# Nanobody design against a phosphomannose isomerase cupin domain

The target was the C-terminal cupin domain of a bacterial type II phosphomannose isomerase.

Target sequence: MVHDQRVENEHDERPWGSYTVLDDAPDHKVKRIEVLPGKRLSYQRHARRAEHWFVVSGTAEVTLDGDVVVLRPGEAIDIAQGAAHRVANPGEALLVFVEVQHGEYFGEDDIERLDDDYGRA

Starting nanobody, numbered sequentially along the chain: QVQLVESGGGLVQAGGSLRLSCAASGYTSSIWQIGWFRQAPGKEREGVAAMSAVVGIPLYADSVKGRFTISRDKGKNTVYLQMDSLKPEDTATYYCAAEDRYGPDNEYQHWGQGTQVTVSS

Modelled complex:
Amino acid sequence: MVHDQRVENEHDERPWGSYTVLDDAPDHKVKRIEVLPGKRLSYQRHARRAEHWFVVSGTAEVTLDGDVVVLRPGEAIDIAQGAAHRVANPGEALLVFVEVQHGEYFGEDDIERLDDDYGRA
Amino acid sequence: QVQLVESGGGLVQAGGSLRLSCAASGYTSSIWQIGWFRQAPGKEREGVAAMSAVVGIPLYADSVKGRFTISRDKGKNTVYLQMDSLKPEDTATYYCAAEDRYGPDNEYQHWGQGTQVTVSS
């Protein structure tokens, strides 16, 4: 049974928190994402999928194509295919949200991280 | 593009108070979080307090909770650190720093020059 924990609980620890894959199917992928206080994920977009984010607990500050939206528990937001997005936890409590990916392809190579490419100088 | 200027440091007796100010200028709409760090001689720089630019929820290091208060001026891009019940251990150079909304995740990209706080016994 221990060797099956990886399949049931595909889990990844990150400096900002963690995620757990709850379901992985040809037509969708579901993650439970935890974000530590004062931390945030990379600013990114996807060419081949859209996402739906539902906040379970804590406060989410979402940057979506440059606009800022604050989500509280029970609130949700749709991330259109190709939209630039980032989630941040501005609060003191752990942010927990569920992400549903849907579209043609959910591979990690469809992630375009914009924070390295904003050129700036 | 973003400039941070600290003020308000100085010499104070243990048990006393100081208020530090951080004025932000330039393209400040890009800031998602602004905070205070400190560094004592021979020690690593450590986070003291932070606040989201939009949501405004304060975060504190355990060592300063209940003694320090971070706040901001709604009409200006100025963040304050009210330091009460100061201890000799609080002696350090205090830096204001800002984390860019679109930049590398969880790294502060903009730093002030620092202001010295010295707490005498």
């Amino acid at each position: 049974m221990v060797h099956d924990q990886r399949v049931e609980n595909e889990h990844d620890e990150r400096p900002w928190g963690s995620y757990t894959v709850l379901d992985d199917a040809p037509d969708h992928k579901v993650k439970r994402i935890e974000v530590l206080p004062g931390k945030r994920l990379s600013y990114q977009r996807h060419a081949r999928r859209a996402e739906h984010w539902f906040v379970v607990s804590g406060t989410a500050e979402v940057t979506l194509d440059g606009d800022v939206v604050v989500l509280r528990p029970g609130e949700a937001i749709d991330i259109a295919q190709g939209a630039a997005h980032r989630v941040a936890n501005p609060g003191e409590a752990l942010l927990v949200f569920v992400e549903v990916q849907h579209g043609e392809y959910f591979g990690e190579d469809d992630i375009e991280r914009l924070d390295d490419d904003y050129g700036r100088a | 593009q973003v400039q941070l200027v600290e003020s308000g440091g100085g010499l104070v007796q243990a048990g006393g108070s100081l208020r530090l100010s951080c004025a932000a200028s330039g393209y400040t709409s890009s800031i998602w979080q602004i905070g205070w760090f400190r560094q004592a001689p021979g020690k690593e720089r450590e986070g003291v307090a932070a606040m989201s630019a939009v949501v405004g929820i304060p975060l504190y290091a355990d060592s300063v909770k209940g003694r320090f208060t971070i706040s901001r001026d709604k009409g200006k891009n100025t963040v304050y650190l009210q330091m009460d019940s100061l201890k000799p251990e609080d002696t350090a150079t205090y830096y204001c720093a800002a984390e860019d909304r679109y930049g590398p995740d969880n790294e502060y990209q903009h730093w002030g020059q620092g202001t010295q706080v010295t707490v005498s016994s």

All structures and binding outcomes were computed from models, and none was measured.

## 1. V55->T

The CDR2 mutation V55->T was predicted to bind better than the starting design. Valine had rested against target V70 and P90. Threonine kept the V70 contact and hydrogen-bonded to target E61, as did binder W32, which lost contact with target G38, N89 and P90. A valine-sized residue with a hydroxyl probably suited this boundary between hydrophobic and acidic surface. The candidate became the parent.

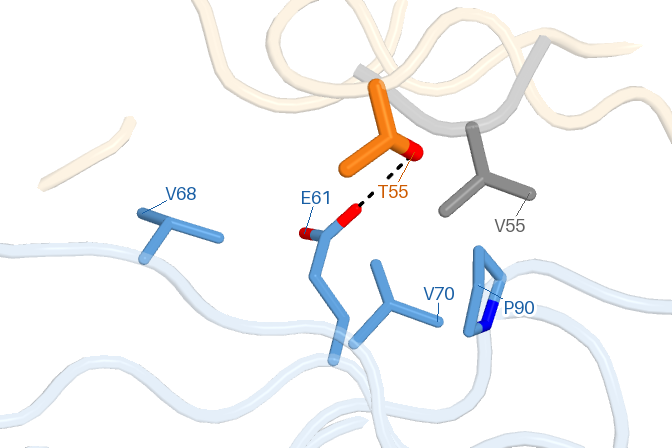
V55->T near target E61, V70 and P90, with the old side chain gray, the new one orange and target residues blue. These views use one predicted model apiece and draw its polar contacts as dashes; the text counts only contacts that most of the models share.

## 2. L59->F

Predicted binding was much weaker with L59->F in CDR2. Leucine had lain against target loop residues G91 and E92, and phenylalanine retained these contacts while reaching G38. Binder D105 also gained a salt bridge to target R86. The contacts did not explain the decline, although the rigid ring may have fitted poorly. The parent was kept.

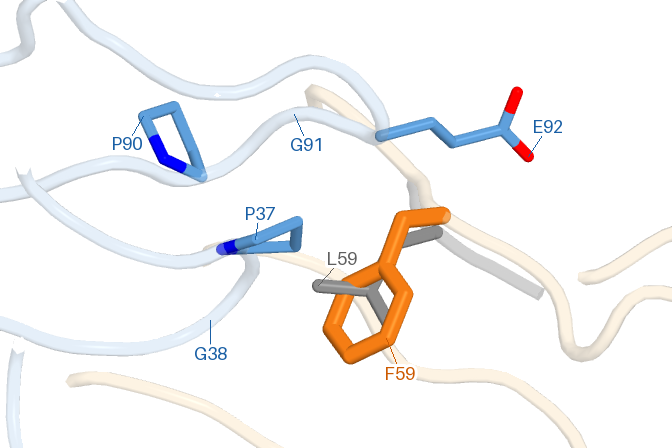
L59->F beside target G38, G91 and E92.

## 3. N106->D

N106->D in CDR3 greatly decreased predicted affinity and was discarded. Asparagine had contacted target K39 and hydrogen-bonded to the R40 backbone, whereas the mutant could not be placed reliably. Despite the positive charges nearby, aspartate may have been unsuitable because it lacks the amide's hydrogen-bond donor.

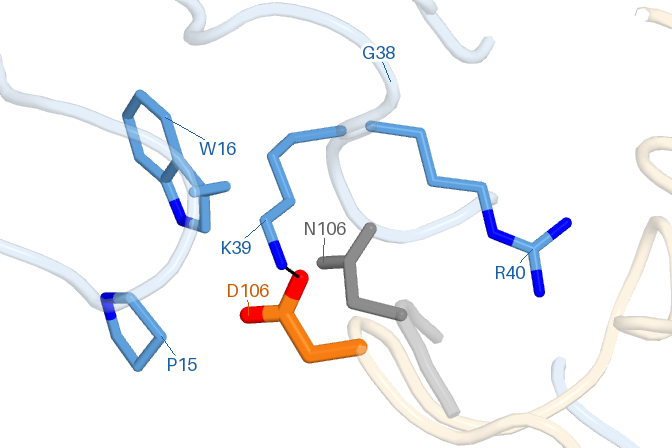
N106->D near target K39 and R40.

## 4. V54->N/D105->N

This pair was predicted to bind far worse and was dropped. In the parent, V54 in CDR2 touched target V68, and D105 in CDR3 formed a salt bridge with target R40. The candidate's binding mode was uncertain. Losing either the hydrophobic contact or the charge could have been responsible.

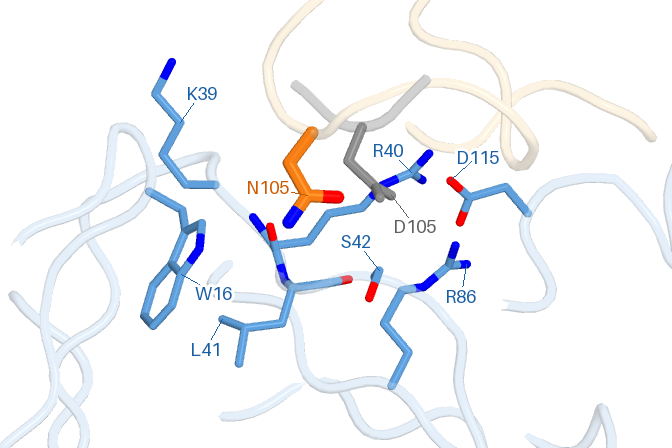
D105->N near target R40 and R86, with the variant laid onto the parent's pose.

## 5. I57->F

I57->F in CDR2 was expected to hurt binding, so the parent stood. Isoleucine had bridged target V70 and P90; phenylalanine contacted T59 and P90 instead. Binder V54 gained contact with target E61 and binder D105 paired with target R86, but framework K65 lost its salt bridge to target E92. The branched aliphatic chain apparently fitted this patch better than a ring.

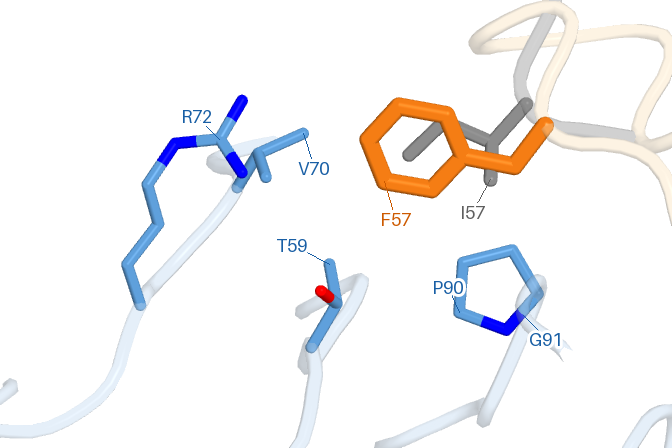
I57->F among target T59, V70 and P90.

## 6. Q33->E/E99->W

Predicted affinity fell sharply with Q33->E/E99->W, which was rejected. Q33 in CDR1 had only grazed target G38, while E99 in CDR3 had formed a salt bridge with target R40. Modelling gave no dependable arrangement for the candidate. Replacing that acid with a bulky aromatic was a plausible cause, but the mutations were not separated.

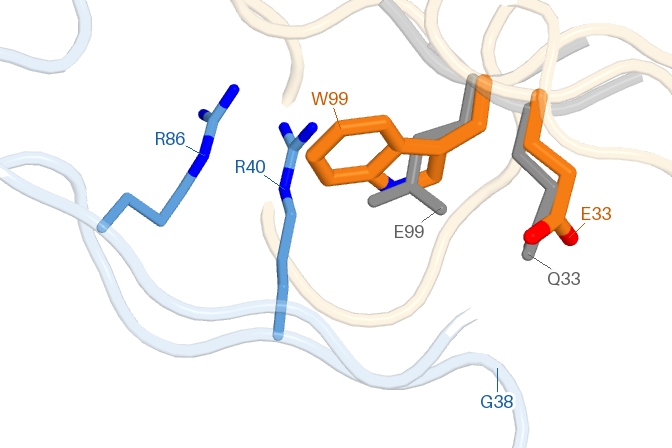
Q33->E/E99->W near target G38, R40 and R86, with the variant laid onto the parent's pose.

## 7. P58->A/R101->E

P58->A/R101->E left predicted binding essentially unchanged and was not adopted. Alanine in CDR2, like proline, only brushed target P90, G91 and E92. Glutamate in CDR3 preserved the backbone hydrogen bonds that arginine had made to target R40 and R86. Binder L59 and D105 gained interactions with target P37 and R86, respectively. Tolerance of the charge reversal suggested that R101 had contributed mainly through its backbone.

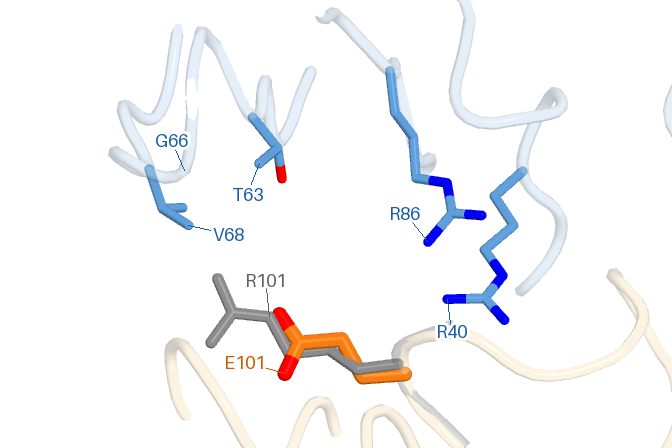
R101->E near target R40 and R86.

## 8. P58->L/D105->F

The candidate P58->L/D105->F had much weaker predicted binding and was set aside. Binder P58 had been marginal to the interface, whereas D105 had paired with target R40. No trustworthy complex emerged. Removing the acid again seemed a likely cause, although leucine could also have disturbed CDR2.

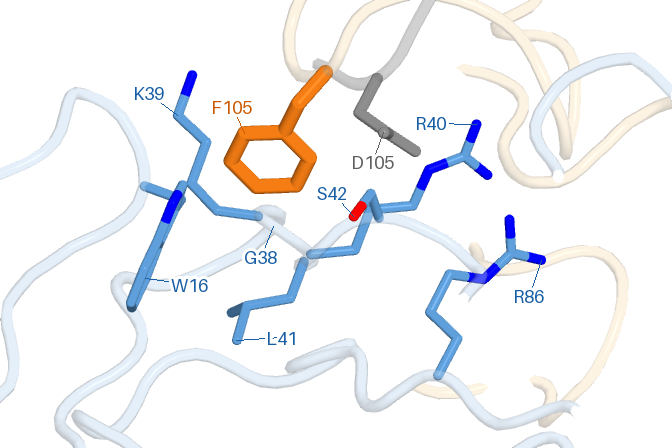
D105->F near target R40 and R86, with the variant laid onto the parent's pose.

## 9. R101->N

Predicted affinity increased with R101->N in CDR3. Backbone hydrogen bonds to target R40 and R86 gave way to a hydrogen bond from asparagine to R40. Binder D105 lost some packing against R40 but gained a salt bridge to R86, and binder W32 regained target G38. That salt bridge had also appeared in candidates without a predicted gain, so the short, neutral amide may itself have suited this site. The candidate became the parent.

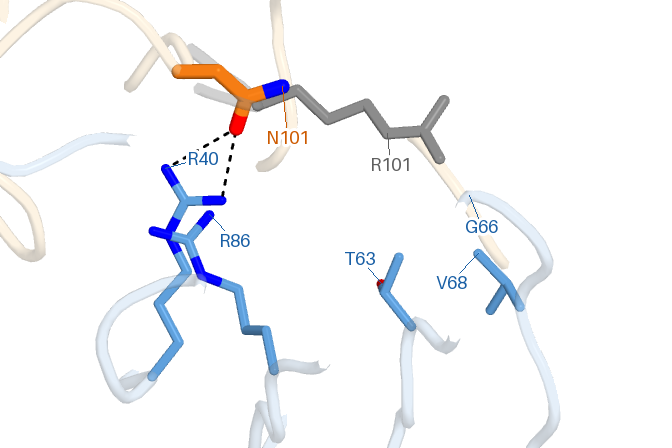
R101->N near target R40 and R86.

## 10. Y102->W/N106->W

These CDR3 mutations were together expected to hurt binding severely and were not kept. Y102 had lacked a persistent partner, and its replacement reached target D116 and Y118. W106 met target P15 and W16 in place of asparagine's interactions with K39 and R40. Binder N101 reverted to backbone bonding, and D105 lost its salt bridge to target R86. The new aromatic contacts apparently did not offset the disrupted polar network.

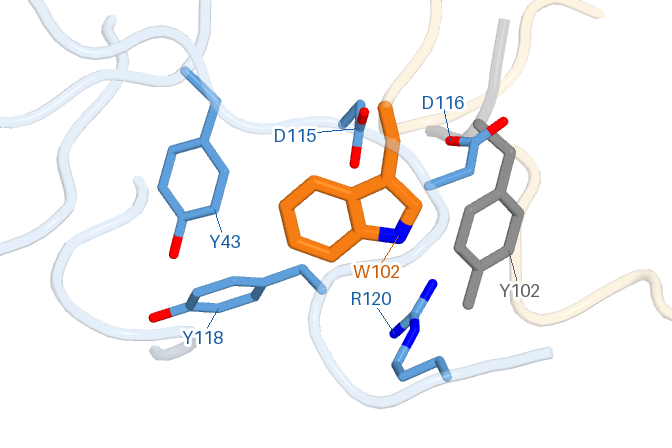
Y102->W near target D116 and Y118, with the parent laid onto the new pose.

## 11. G103->P

With G103->P in CDR3, predicted binding was weaker, and the parent was retained. Glycine had made no consistent contact. Proline touched target D115, but binder D105 lost its salt bridge to target R86. Glycine's flexibility may have helped the loop position that acid.

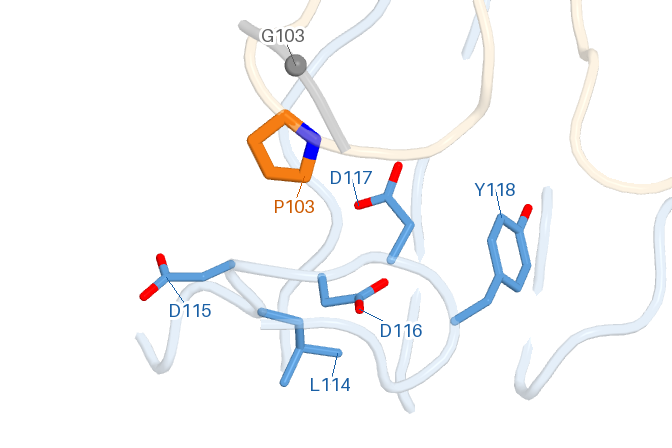
G103->P beside target D115.

## 12. Y27->N/T28->I

The CDR1 pair Y27->N/T28->I was predicted to bind worse and was discarded. Neither position engaged the target steadily before or after mutation. Binder N101 gained a backbone hydrogen bond to target R86, and binder D105 reached target S42, but these changes did not account for the result.

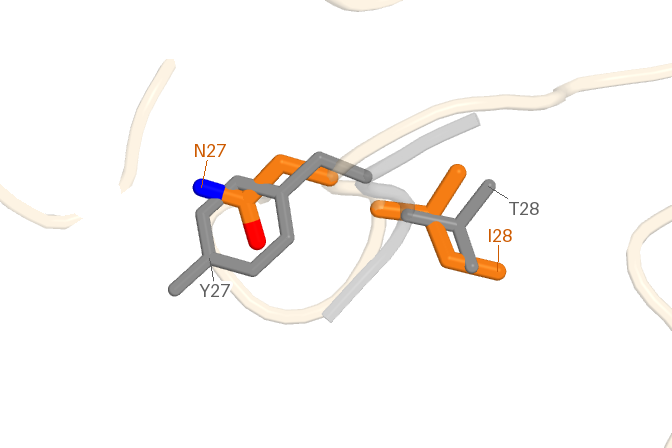
Y27->N/T28->I, with no target residue close enough to be drawn.

## 13. Q33->R

Q33->R in CDR1 decreased predicted affinity and was not carried forward. Glutamine had hydrogen-bonded to the target G38 backbone, which arginine merely lay against. Binder W32, I57 and L59 lost contact with target G38, V70 and G91, respectively, although L59 reached P37 and binder Y102 reached D116 and R120. The longer side chain may have unsettled its neighbors.

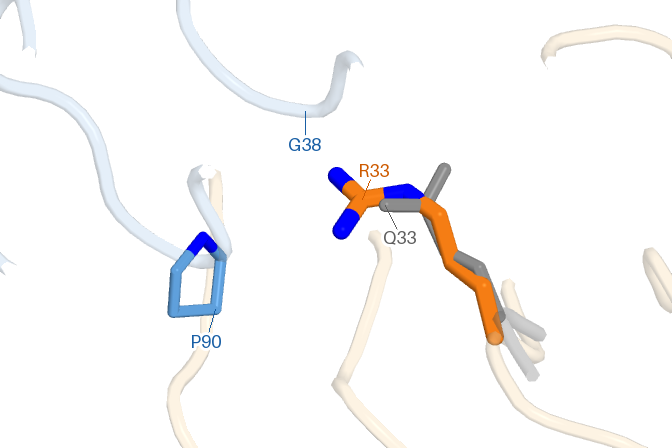
Q33->R near target G38 and P90.

## 14. Y27->N/Y102->K

Y27->N/Y102->K, in CDR1 and CDR3, was predicted to bind better. Neither the tyrosines nor their replacements held a lasting target contact, and binder D100 lost a backbone hydrogen bond to target R40. The contacts thus left the gain unexplained, and neither mutation was tested alone. Both entered the new parent.

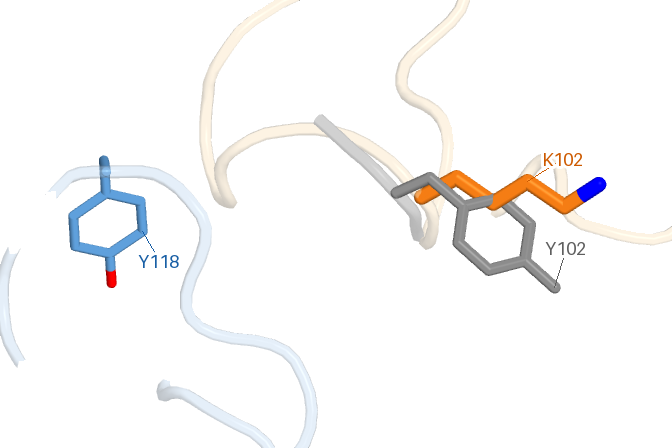
Y102->K near target Y118.

## 15. V54->M/I57->T

Predicted binding was far weaker for the CDR2 pair V54->M/I57->T, which was dropped. Methionine kept valine's contact with target V68 and added E61, while threonine kept target P90 but lost V70. Binder L59 shifted from target G91 to P37, and D100 recovered its backbone bond to target R40. Poorer coverage of V70, also seen with I57->F, may have contributed, though methionine's share was unknown.

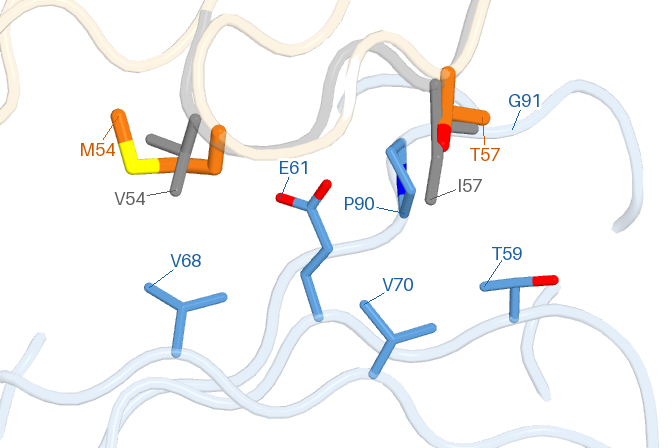
V54->M/I57->T near target E61, V68, V70 and P90.

## 16. D105->L

D105->L in CDR3 was expected to hurt binding greatly and was rejected. Aspartate had formed salt bridges with target R40 and R86, whereas leucine made only packing contacts with R40, L41 and S42. This single mutation supported the inference that the arginines needed a negatively charged partner.

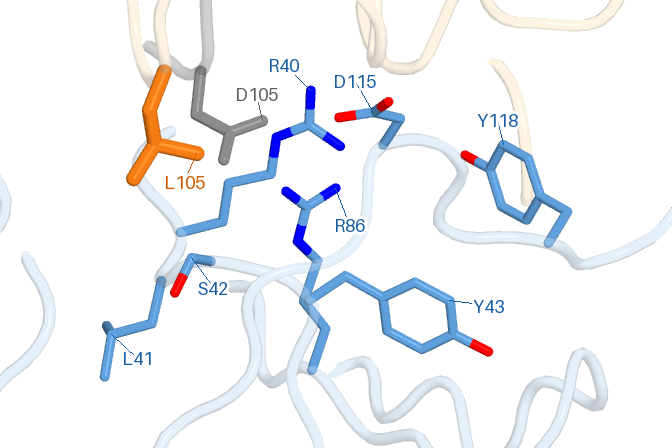
D105->L among target R40, L41, S42 and R86.

## 17. D105->T

Predicted affinity also dropped steeply with D105->T, leaving the parent in place. Threonine touched target R40 but could not reproduce the salt bridges, and binder T55 and I57 lost contact with target V70. A small polar residue appeared to be no substitute for the charge.

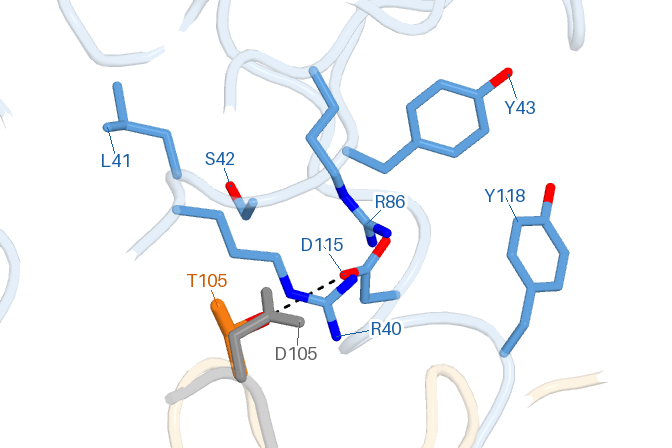
D105->T near target R40 and R86.

## 18. Q33->R

Repeated on the current parent, Q33->R was again predicted to bind worse and was not kept. Glutamine here only skimmed target G38, and arginine only skimmed G38 and P90. Binder W32 and L59 once more lost target G38 and G91, suggesting that the cost arose from disturbing neighboring contacts.

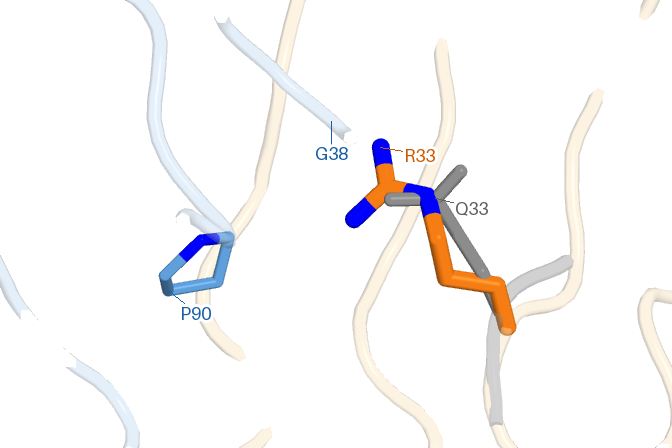
Q33->R beside target G38 and P90.

## Final design and target preferences

The best design was candidate 14, carrying Y27->N/V55->T/R101->N/Y102->K. It was predicted to bind far better than the starting nanobody, and its interface was modelled with confidence.

Final sequence: QVQLVESGGGLVQAGGSLRLSCAASGNTSSIWQIGWFRQAPGKEREGVAAMSAVTGIPLYADSVKGRFTISRDKGKNTVYLQMDSLKPEDTATYYCAAEDNKGPDNEYQHWGQGTQVTVSS

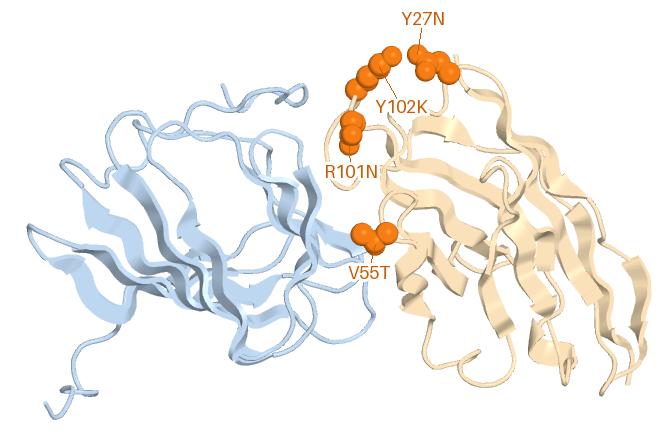
The final complex, with the target pale blue, the binder pale orange and side chains that differ from the start as orange spheres.

The predictions favored acids and small amides in CDR3, facing the target's basic strand residues. Binder D105 paired with target R40 and R86, and every candidate that replaced it had much weaker predicted binding. Binder E99 also paired with R40, though it was never mutated alone. Asparagine was preferred at binder position 101, bonding to R40, and at 106, bonding to its backbone.

Around target E61, the models favored a hydroxyl at binder position 55, alongside hydrogen bonds from W32 and S52. Aliphatic side chains were preferred nearby: binder I57 against target V70 and P90, L59 against G91 and E92, and, less certainly, V54 against V68. The binder's Y60 backbone and K65 side chain also engaged target E92.

The predictions argued against removing the charge at binder position 105, and against phenylalanine at 57 or 59, arginine at 33, proline at 103 and aspartate at 106. Extra contacts from larger side chains did not raise predicted affinity.